# Side-chain substitutions in a minibinder against RaiA

The binder covers a helical surface, rich in lysine and arginine, on the ribosome-associated translation inhibitor RaiA from the Bacteroidota/Chlorobiota group. Such side chains offer both positively charged tips and hydrocarbon stems.

Target sequence: MQTKITFRHLKSRQDLQEAALDAIKKFERFSDLISSASVEFTADSKNKVQFTLVVNGDTLIVEESSEDFLKSLRGATDKMVRQLKKHKAKLIERN

Starting 65-residue minibinder: SERARRIAEANIAFFRDLFRAHGRDPDEFAETDAEHAEEAVEMLEEGLSPEIVADIFLDEVIEAL

This is the structural model for those sequences.
């Protein structure tokens, strides 16, 4: 699985990198079809976290913004877990 | 649709009751209820069964208890 972590408009932070990698490990518990996982931290008027995953050829994108990157990361992580569970349920229905 | 919204709202009400049954204040999690309802409506309109939709949120709810 290819992994990329990007920081926009802020210096990289070790705590955010570690938390992002932990989130990616969590996503792998919900799908074995993830080919790439990208995380983008953006410091703008709010602190945005965006996940982009490629799962079985489909692209899943979620984002969350708040006053705190770790809060945004938690919200985006929960959204992606729900998207992975939805994606898996739809694959089962096709078969 | 009205059906999908009723089901999504019933799921939220069930999860709030589950928090109450475990001695938690469901208003601790009210910030996410509207978002969860909108996501559940989308899933139902995409054709997922009500049981699968409830299951998608259940692990997150149990982790919060």
């Amino acid at each position: 699985m290819q992994t990329k972590i990007t920081f926009r408009h802020l210096k990289s932070r070790q705590d955010l990198q570690e938390a992002a990698l932990d989130a990616i490990k969590k996503f792998e518990r919900f799908s074995d079809l993830i080919s790439s996982a990208s995380v983008e931290f953006t410091a703008d008027s709010k602190n945005k976290v965006q996940f982009t995953l490629v799962v079985n050829g489909d692209t899943l994108i979620v984002e969350e913004s708040s006053e705190d990157f770790l809060k945004s990361l938690r919200g985006a992580t929960d959204k992606m877990v729900r998207q992975l569970k939805k994606h898996k349920a739809k694959l089962i229905e096709r078969n | 649709s009205e059906r999908a919204r009723r089901i999504a709202e019933a799921n939220i009400a069930f999860f709030r009751d589950l928090f109450r049954a475990h001695g938690r204040d469901p208003d601790e999690f009210a910030e996410t209820d509207a978002e969860h309802a909108e996501e559940a409506v989308e899933m139902l309109e995409e054709g997922l069964s009500p049981e699968i939709v409830a299951d998608i949120f259940l692990d997150e709810v149990i982790e919060a208890l």

All structures and binding outcomes described here come from computation, and none has been measured. Each candidate is made from, and compared with, the incumbent, meaning the best design so far. Substitutions are always in the binder, and RaiA residues are labelled as the target's.

## Candidate 1

His36Phe ranks far worse than the starting design. On helix 2, His36 hydrogen-bonds to target Arg82. A phenyl ring cannot keep that bond, which may be why the candidate has no reliable binding pose.

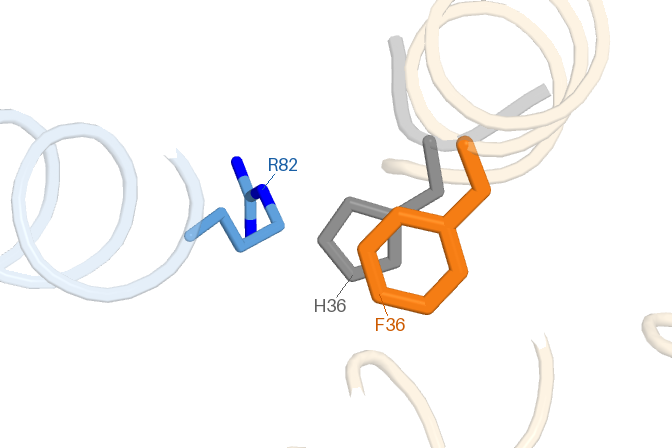
His36Phe beside target Arg82, with the old side chain gray, the new one orange and the target residue blue. These views use one predicted model apiece and draw its polar contacts as dashes; the text goes by what most predictions agree on, which may be fewer bonds.

## Candidate 2

Glu63Asp is expected to enhance affinity and is carried forward. Both acids form a salt bridge from helix 3 to target Lys26. The shorter aspartate may lose less freedom on pairing, although the contacts alone do not explain the gain.

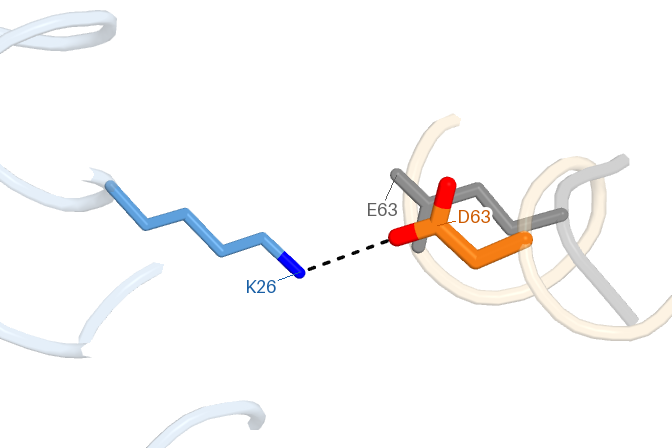
Glu63Asp beside target Lys26.

## Candidate 3

With His36Trp, predicted affinity decreases sharply. His36 only grazes target Arg82 in the incumbent, yet the candidate cannot be placed with confidence. The larger indole may fit poorly beside that arginine.

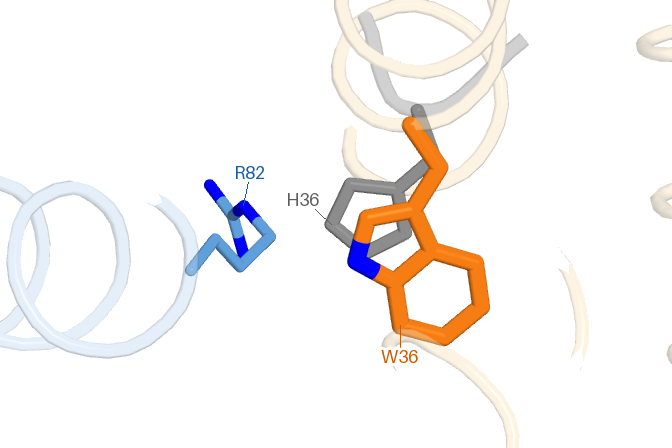
His36Trp beside target Arg82.

## Candidate 4

Gly47Val with Glu60Met gives a much poorer predicted binder, with no dependable pose. Loop residue Gly47 lightly touches target Glu93, while Glu60 on helix 3 bridges to target Arg82 and lies against the like-charged target Asp78. Methionine removes both attraction and repulsion, and valine may strain the loop; their effects cannot be separated.

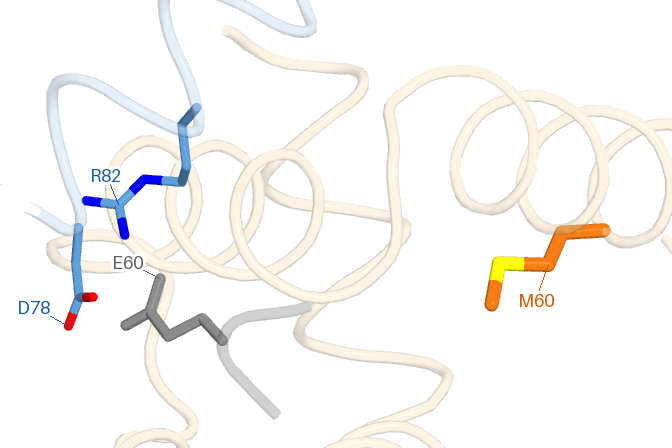
Glu60Met laid onto the incumbent's pose, with target Asp78 and Arg82.

## Candidate 5

Together, Glu35Gln, Leu48His, Asp55Ser and Glu60Phe rank far worse. Positions 35, 55 and 60 lose their salt bridges to target Lys79, Lys85 and Arg82, respectively, and the binder shifts. Phe60 now rests against target Phe30, Val81 and Lys85, while His48 trades target Lys90 for Ala89 and Glu93. New salt bridges from Glu39 and Glu42 apparently fail to offset the losses, which include Ile56 packing against target Arg82.

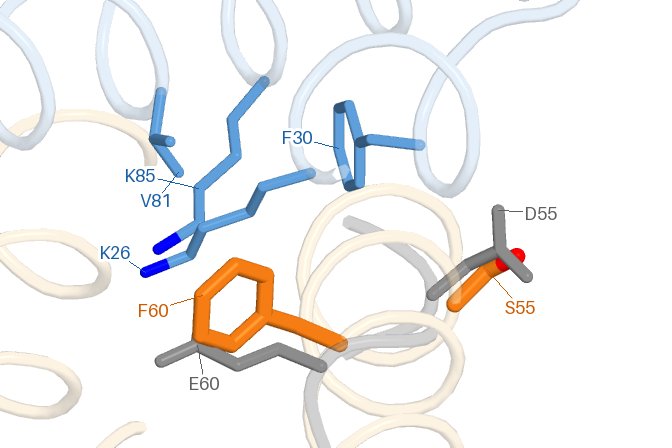
Glu60Phe and Asp55Ser with target Lys26, Phe30, Val81 and Lys85, the old binder laid onto the new pose.

## Candidate 6

The pair Asp55Ser and Asp59Gly is expected to reduce affinity. Both helix 3 aspartates pair with target Lys85, and neither replacement keeps a steady contact. The bridge from Asp63 to target Lys26 also disappears. Lost charge pairing and glycine's tendency to loosen helices are plausible causes.

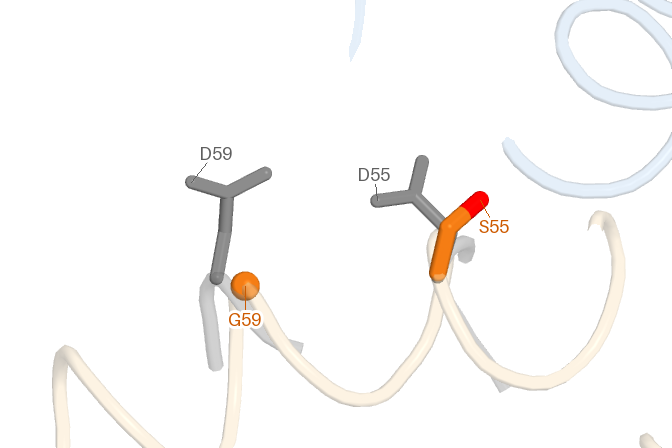
Asp59Gly and Asp55Ser, with the old binder laid onto the new pose.

## Candidate 7

Phe57Trp is expected to hurt greatly. Phe57 on helix 3 packs against target Arg82, whereas tryptophan yields no convincing complex. Both are aromatic, so the position seems sensitive to ring size or shape.

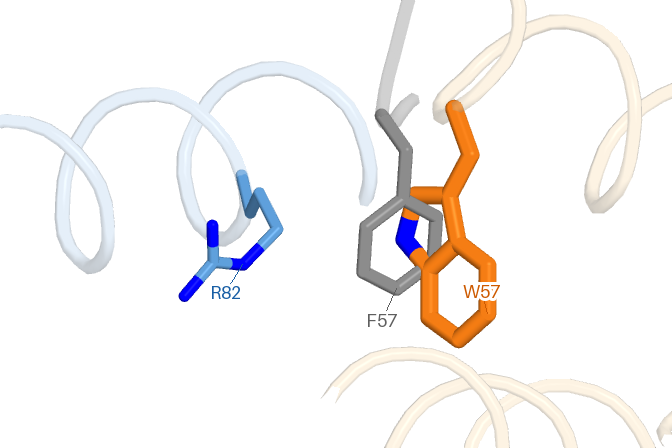
Phe57Trp beside target Arg82.

## Candidate 8

Predicted affinity decreases steeply with Glu35Gln, Glu39Gln, Gly47Arg and Ile52Phe. The glutamates bridge to target Lys79 and Arg82, while Gly47 and Ile52 skim target Glu93 and Ala89. No trustworthy pose remains, perhaps because removing acids and adding arginine weakens attraction to this basic surface.

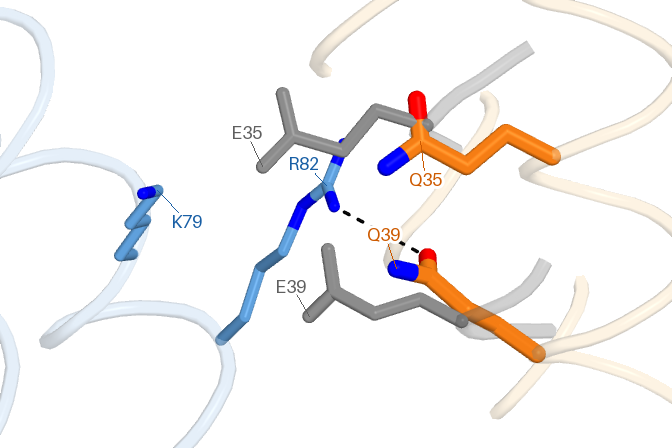
Glu39Gln and Glu35Gln with target Lys79 and Arg82.

## Candidate 9

Asn11His with Glu60Trp makes a better predicted binder, which becomes the incumbent. Position 11, on helix 1, has no steady target contact in either form. Trp60 gives up the bridge to target Arg82 but still packs against target Asp78, now without charge repulsion. That relief may contribute, although it is not isolated here, and the combinations carrying neutral methionine or phenylalanine rank far worse.

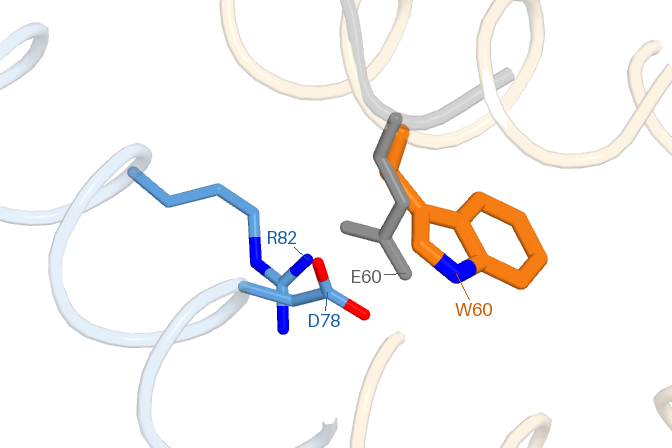
Glu60Trp with target Asp78 and Arg82.

## Candidate 10

Combining Glu35Leu, Glu46Arg, Asp55Gln and Ile56Arg ranks far worse and leaves the pose uncertain. In the incumbent, Glu35 pairs with target Lys79, Glu46 with target Lys86 and Lys90, and Asp55 with target Lys85. Ile56 nestles among target Arg82, Lys85 and Lys86. The new arginines probably face repulsion from these basic neighbours.

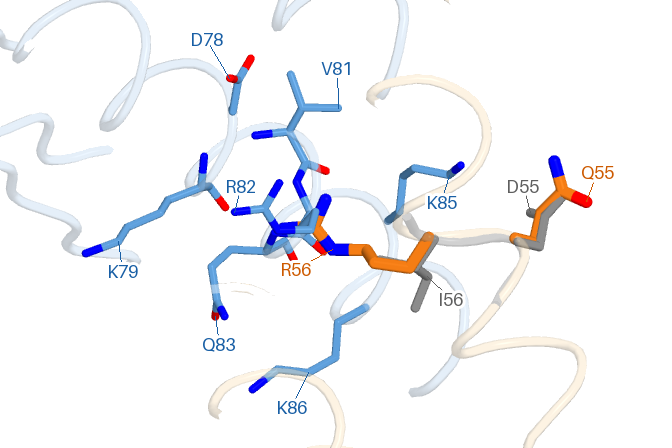
Ile56Arg and Asp55Gln laid onto the incumbent's pose, with target residues including Arg82, Lys85 and Lys86.

## Candidate 11

Glu31Ile, Glu39Gln, Glu46Asp and Phe57Leu produce a much poorer predicted binder that cannot be reliably positioned. The acids that bridge to target Lys71 and Arg82, Glu31 and Glu39, are gone, as is the Phe57 ring against that arginine. Aspartate at 46 keeps its charge but may fall short of target Lys86 and Lys90.

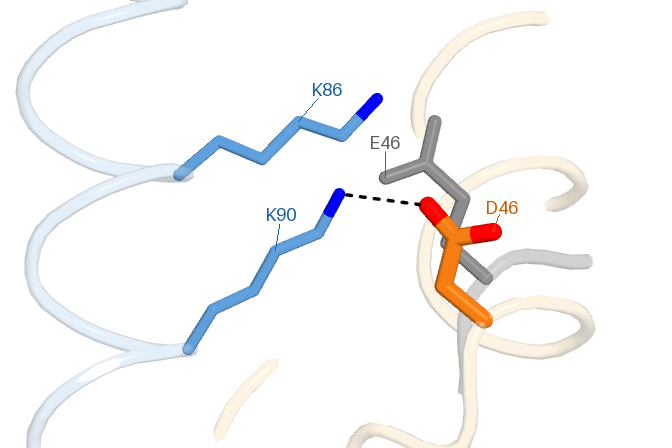
Glu46Asp with target Lys86 and Lys90.

## Candidate 12

Ile56Gln alone is expected to reduce affinity greatly. Isoleucine packs against target Arg82, Lys85 and Lys86, and with glutamine no credible pose emerges. Despite its charged surroundings, this position appears to need a nonpolar side chain against their hydrocarbon stems.

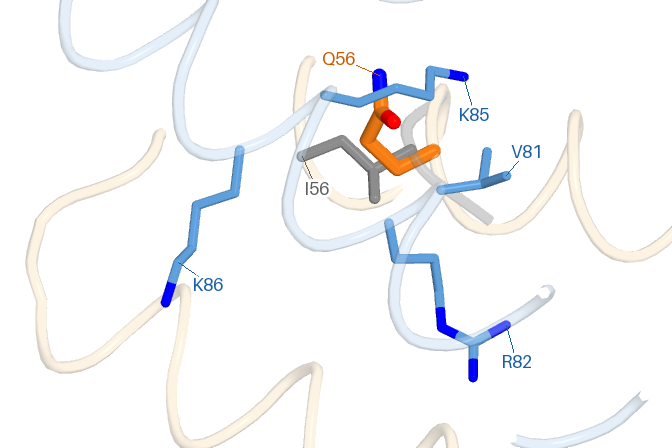
Ile56Gln laid onto the incumbent's pose, with target Val81, Arg82, Lys85 and Lys86.

## Candidate 13

His36Phe, now on the updated incumbent, again ranks far worse. His36 hydrogen-bonds to target Arg82 here too, and replacing its polar ring once more leaves the binder's placement in doubt.

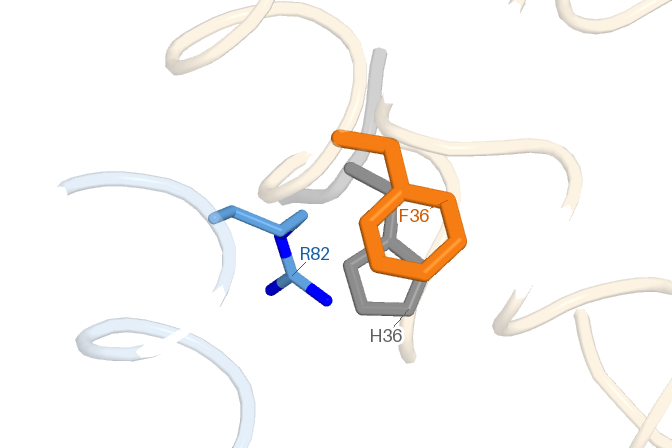
His36Phe beside target Arg82.

## Candidate 14

With Arg3Glu, Glu35Ser, Ala40Met and Glu51Ala, predicted affinity increases, and all four are carried forward. Ser35 only brushes target Lys79, giving up a salt bridge but also escaping the like charge of target Glu64. Positions 3, 40 and 51 make no steady target contact.

Elsewhere, Met43 gains packing against target Arg82 and Ile56 a backbone hydrogen bond to target Lys85, while Asp55 and Asp63 lose their salt bridges. Better central packing may outweigh these losses, but no single substitution can be credited.

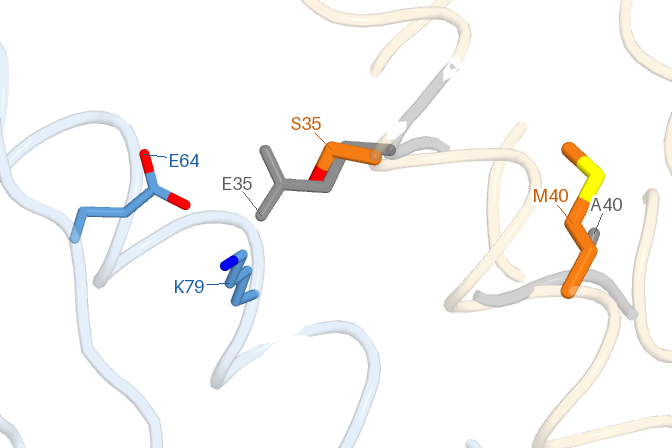
Glu35Ser and Ala40Met with target Glu64 and Lys79.

## Candidate 15

Glu2Asp with Phe19Tyr is expected to hurt substantially. Neither helix 1 position steadily touches the target, before or after. Ile56 loses its backbone hydrogen bond to target Lys85, and Trp60 gains a hydrogen bond to target Asp78. These small changes do not explain so large a drop.

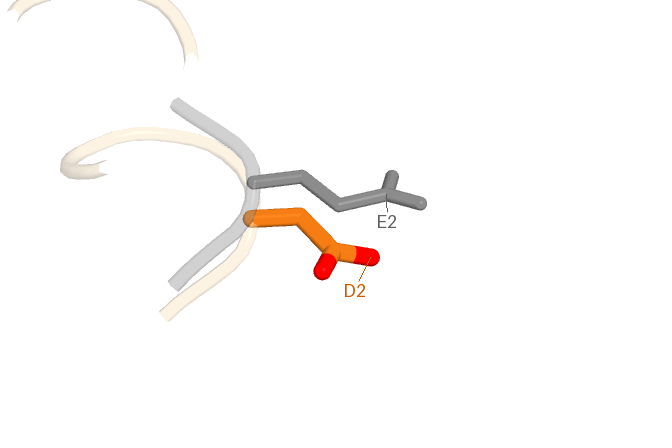
Close-up of Glu2Asp.

## Candidate 16

Glu39Trp plus Ile56Glu ranks far worse, with no well-defined pose. Tryptophan removes the salt bridge to target Arg82, and glutamate replaces the nonpolar packing against target Arg82, Lys85 and Lys86. Complementary charge at 56 may be no substitute for that packing, though Trp39 could also be responsible.

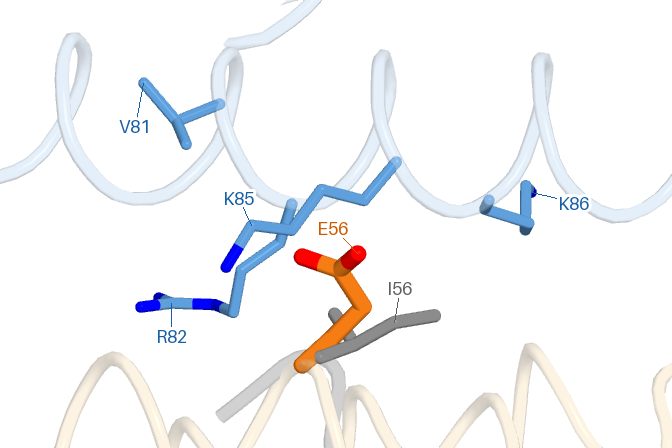
Ile56Glu laid onto the incumbent's pose, with target Val81, Arg82, Lys85 and Lys86.

## Candidate 17

Asp27Glu, His36Leu, Ile52Leu and Asp63Glu yield a far poorer predicted binder. Position 27 still lacks steady contact, and positions 36 and 52 still graze target Arg82 and Ala89. Glu63 regains the bridge to target Lys26 and Trp60 hydrogen-bonds to target Asp78, while Ile56 loses its backbone bond to target Lys85. The contacts leave the size of the decline unexplained.

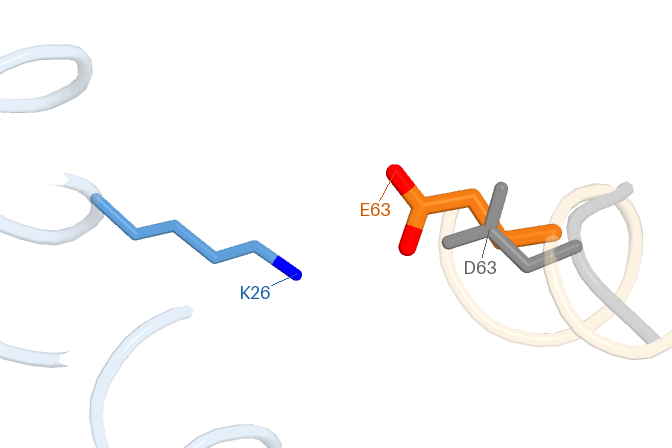
Asp63Glu beside target Lys26.

## Candidate 18

Glu31Gln, Glu42Asp, Met43Phe and Glu46Gln are together expected to reduce affinity sharply, and the pose becomes unreliable. The glutamines cannot form the former salt bridges to target Lys71, Lys86 and Lys90. Rigid phenylalanine may also fit against target Arg82 and Lys86 less well than flexible Met43. Glu42 makes only marginal contact in the incumbent, with target Gln83 and Lys86.

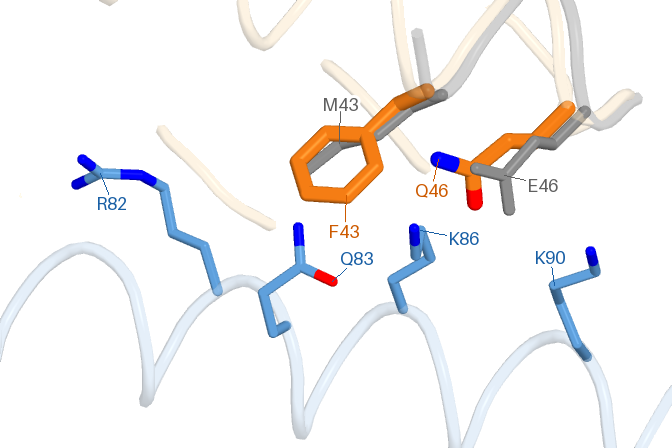
Met43Phe and Glu46Gln laid onto the incumbent's pose, with target Arg82, Gln83, Lys86 and Lys90.

## Candidate 19

The set Phe19Arg, Asp27Glu, His36Phe and Trp60Glu ranks worse. In place of tryptophan's now light contacts, Glu60 restores both the bridge to target Arg82 and the like-charge contact with target Asp78. Glu31 loses its bridge to target Lys71, while positions 19 and 27 stay off the interface. Phe36 packs against target Arg82 here, so its ring can be accommodated in some settings.

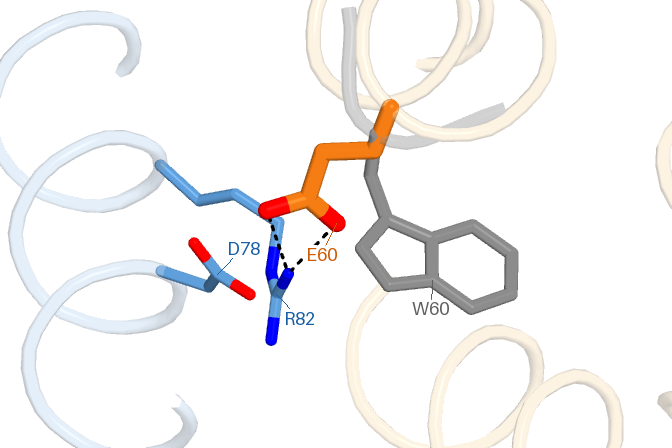
Trp60Glu with target Asp78 and Arg82.

## The final design and what the target favors

Candidate 14 is the best overall and ranks far better than the start. It carries Arg3Glu, Asn11His, Glu35Ser, Ala40Met, Glu51Ala, Glu60Trp and Glu63Asp, and its interface is predicted with confidence.

Final sequence: SEEARRIAEAHIAFFRDLFRAHGRDPDEFAETDASHAEEMVEMLEEGLSPAIVADIFLDWVIDAL

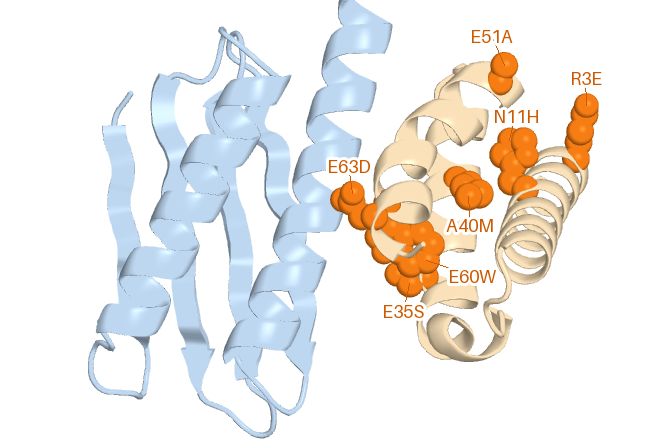
The final complex, with the target pale blue, the binder pale orange and side chains that differ from the start as orange spheres.

The predictions favor a nonpolar patch, presented mainly by helices 2 and 3, against the target's long basic side chains. Ile56 sits among target Arg82, Lys85 and Lys86, supported by Phe57 on target Arg82, Met43 on target Arg82 and Lys86, and loop residue Leu48 on target Lys86 and Lys90. Single substitutions support keeping isoleucine at 56, phenylalanine at 57 and histidine at 36.

Around this patch they favor acids: Glu31 for target Lys71, Glu39 for target Arg82, Glu46 for target Lys86 and Lys90, and Asp59 for target Lys85. At 35 and 60, where an acid also meets target Glu64 or Asp78, the best design instead has neutral serine and tryptophan. The evidence for these charge preferences comes only from combined substitutions.

The predictions disfavor polar or charged residues at 56, a larger ring at 57, hydrophobic replacements at 36, and stripping away the acids that surround the patch. Even conservative changes away from the interface can lower predicted affinity, so they should not be assumed harmless.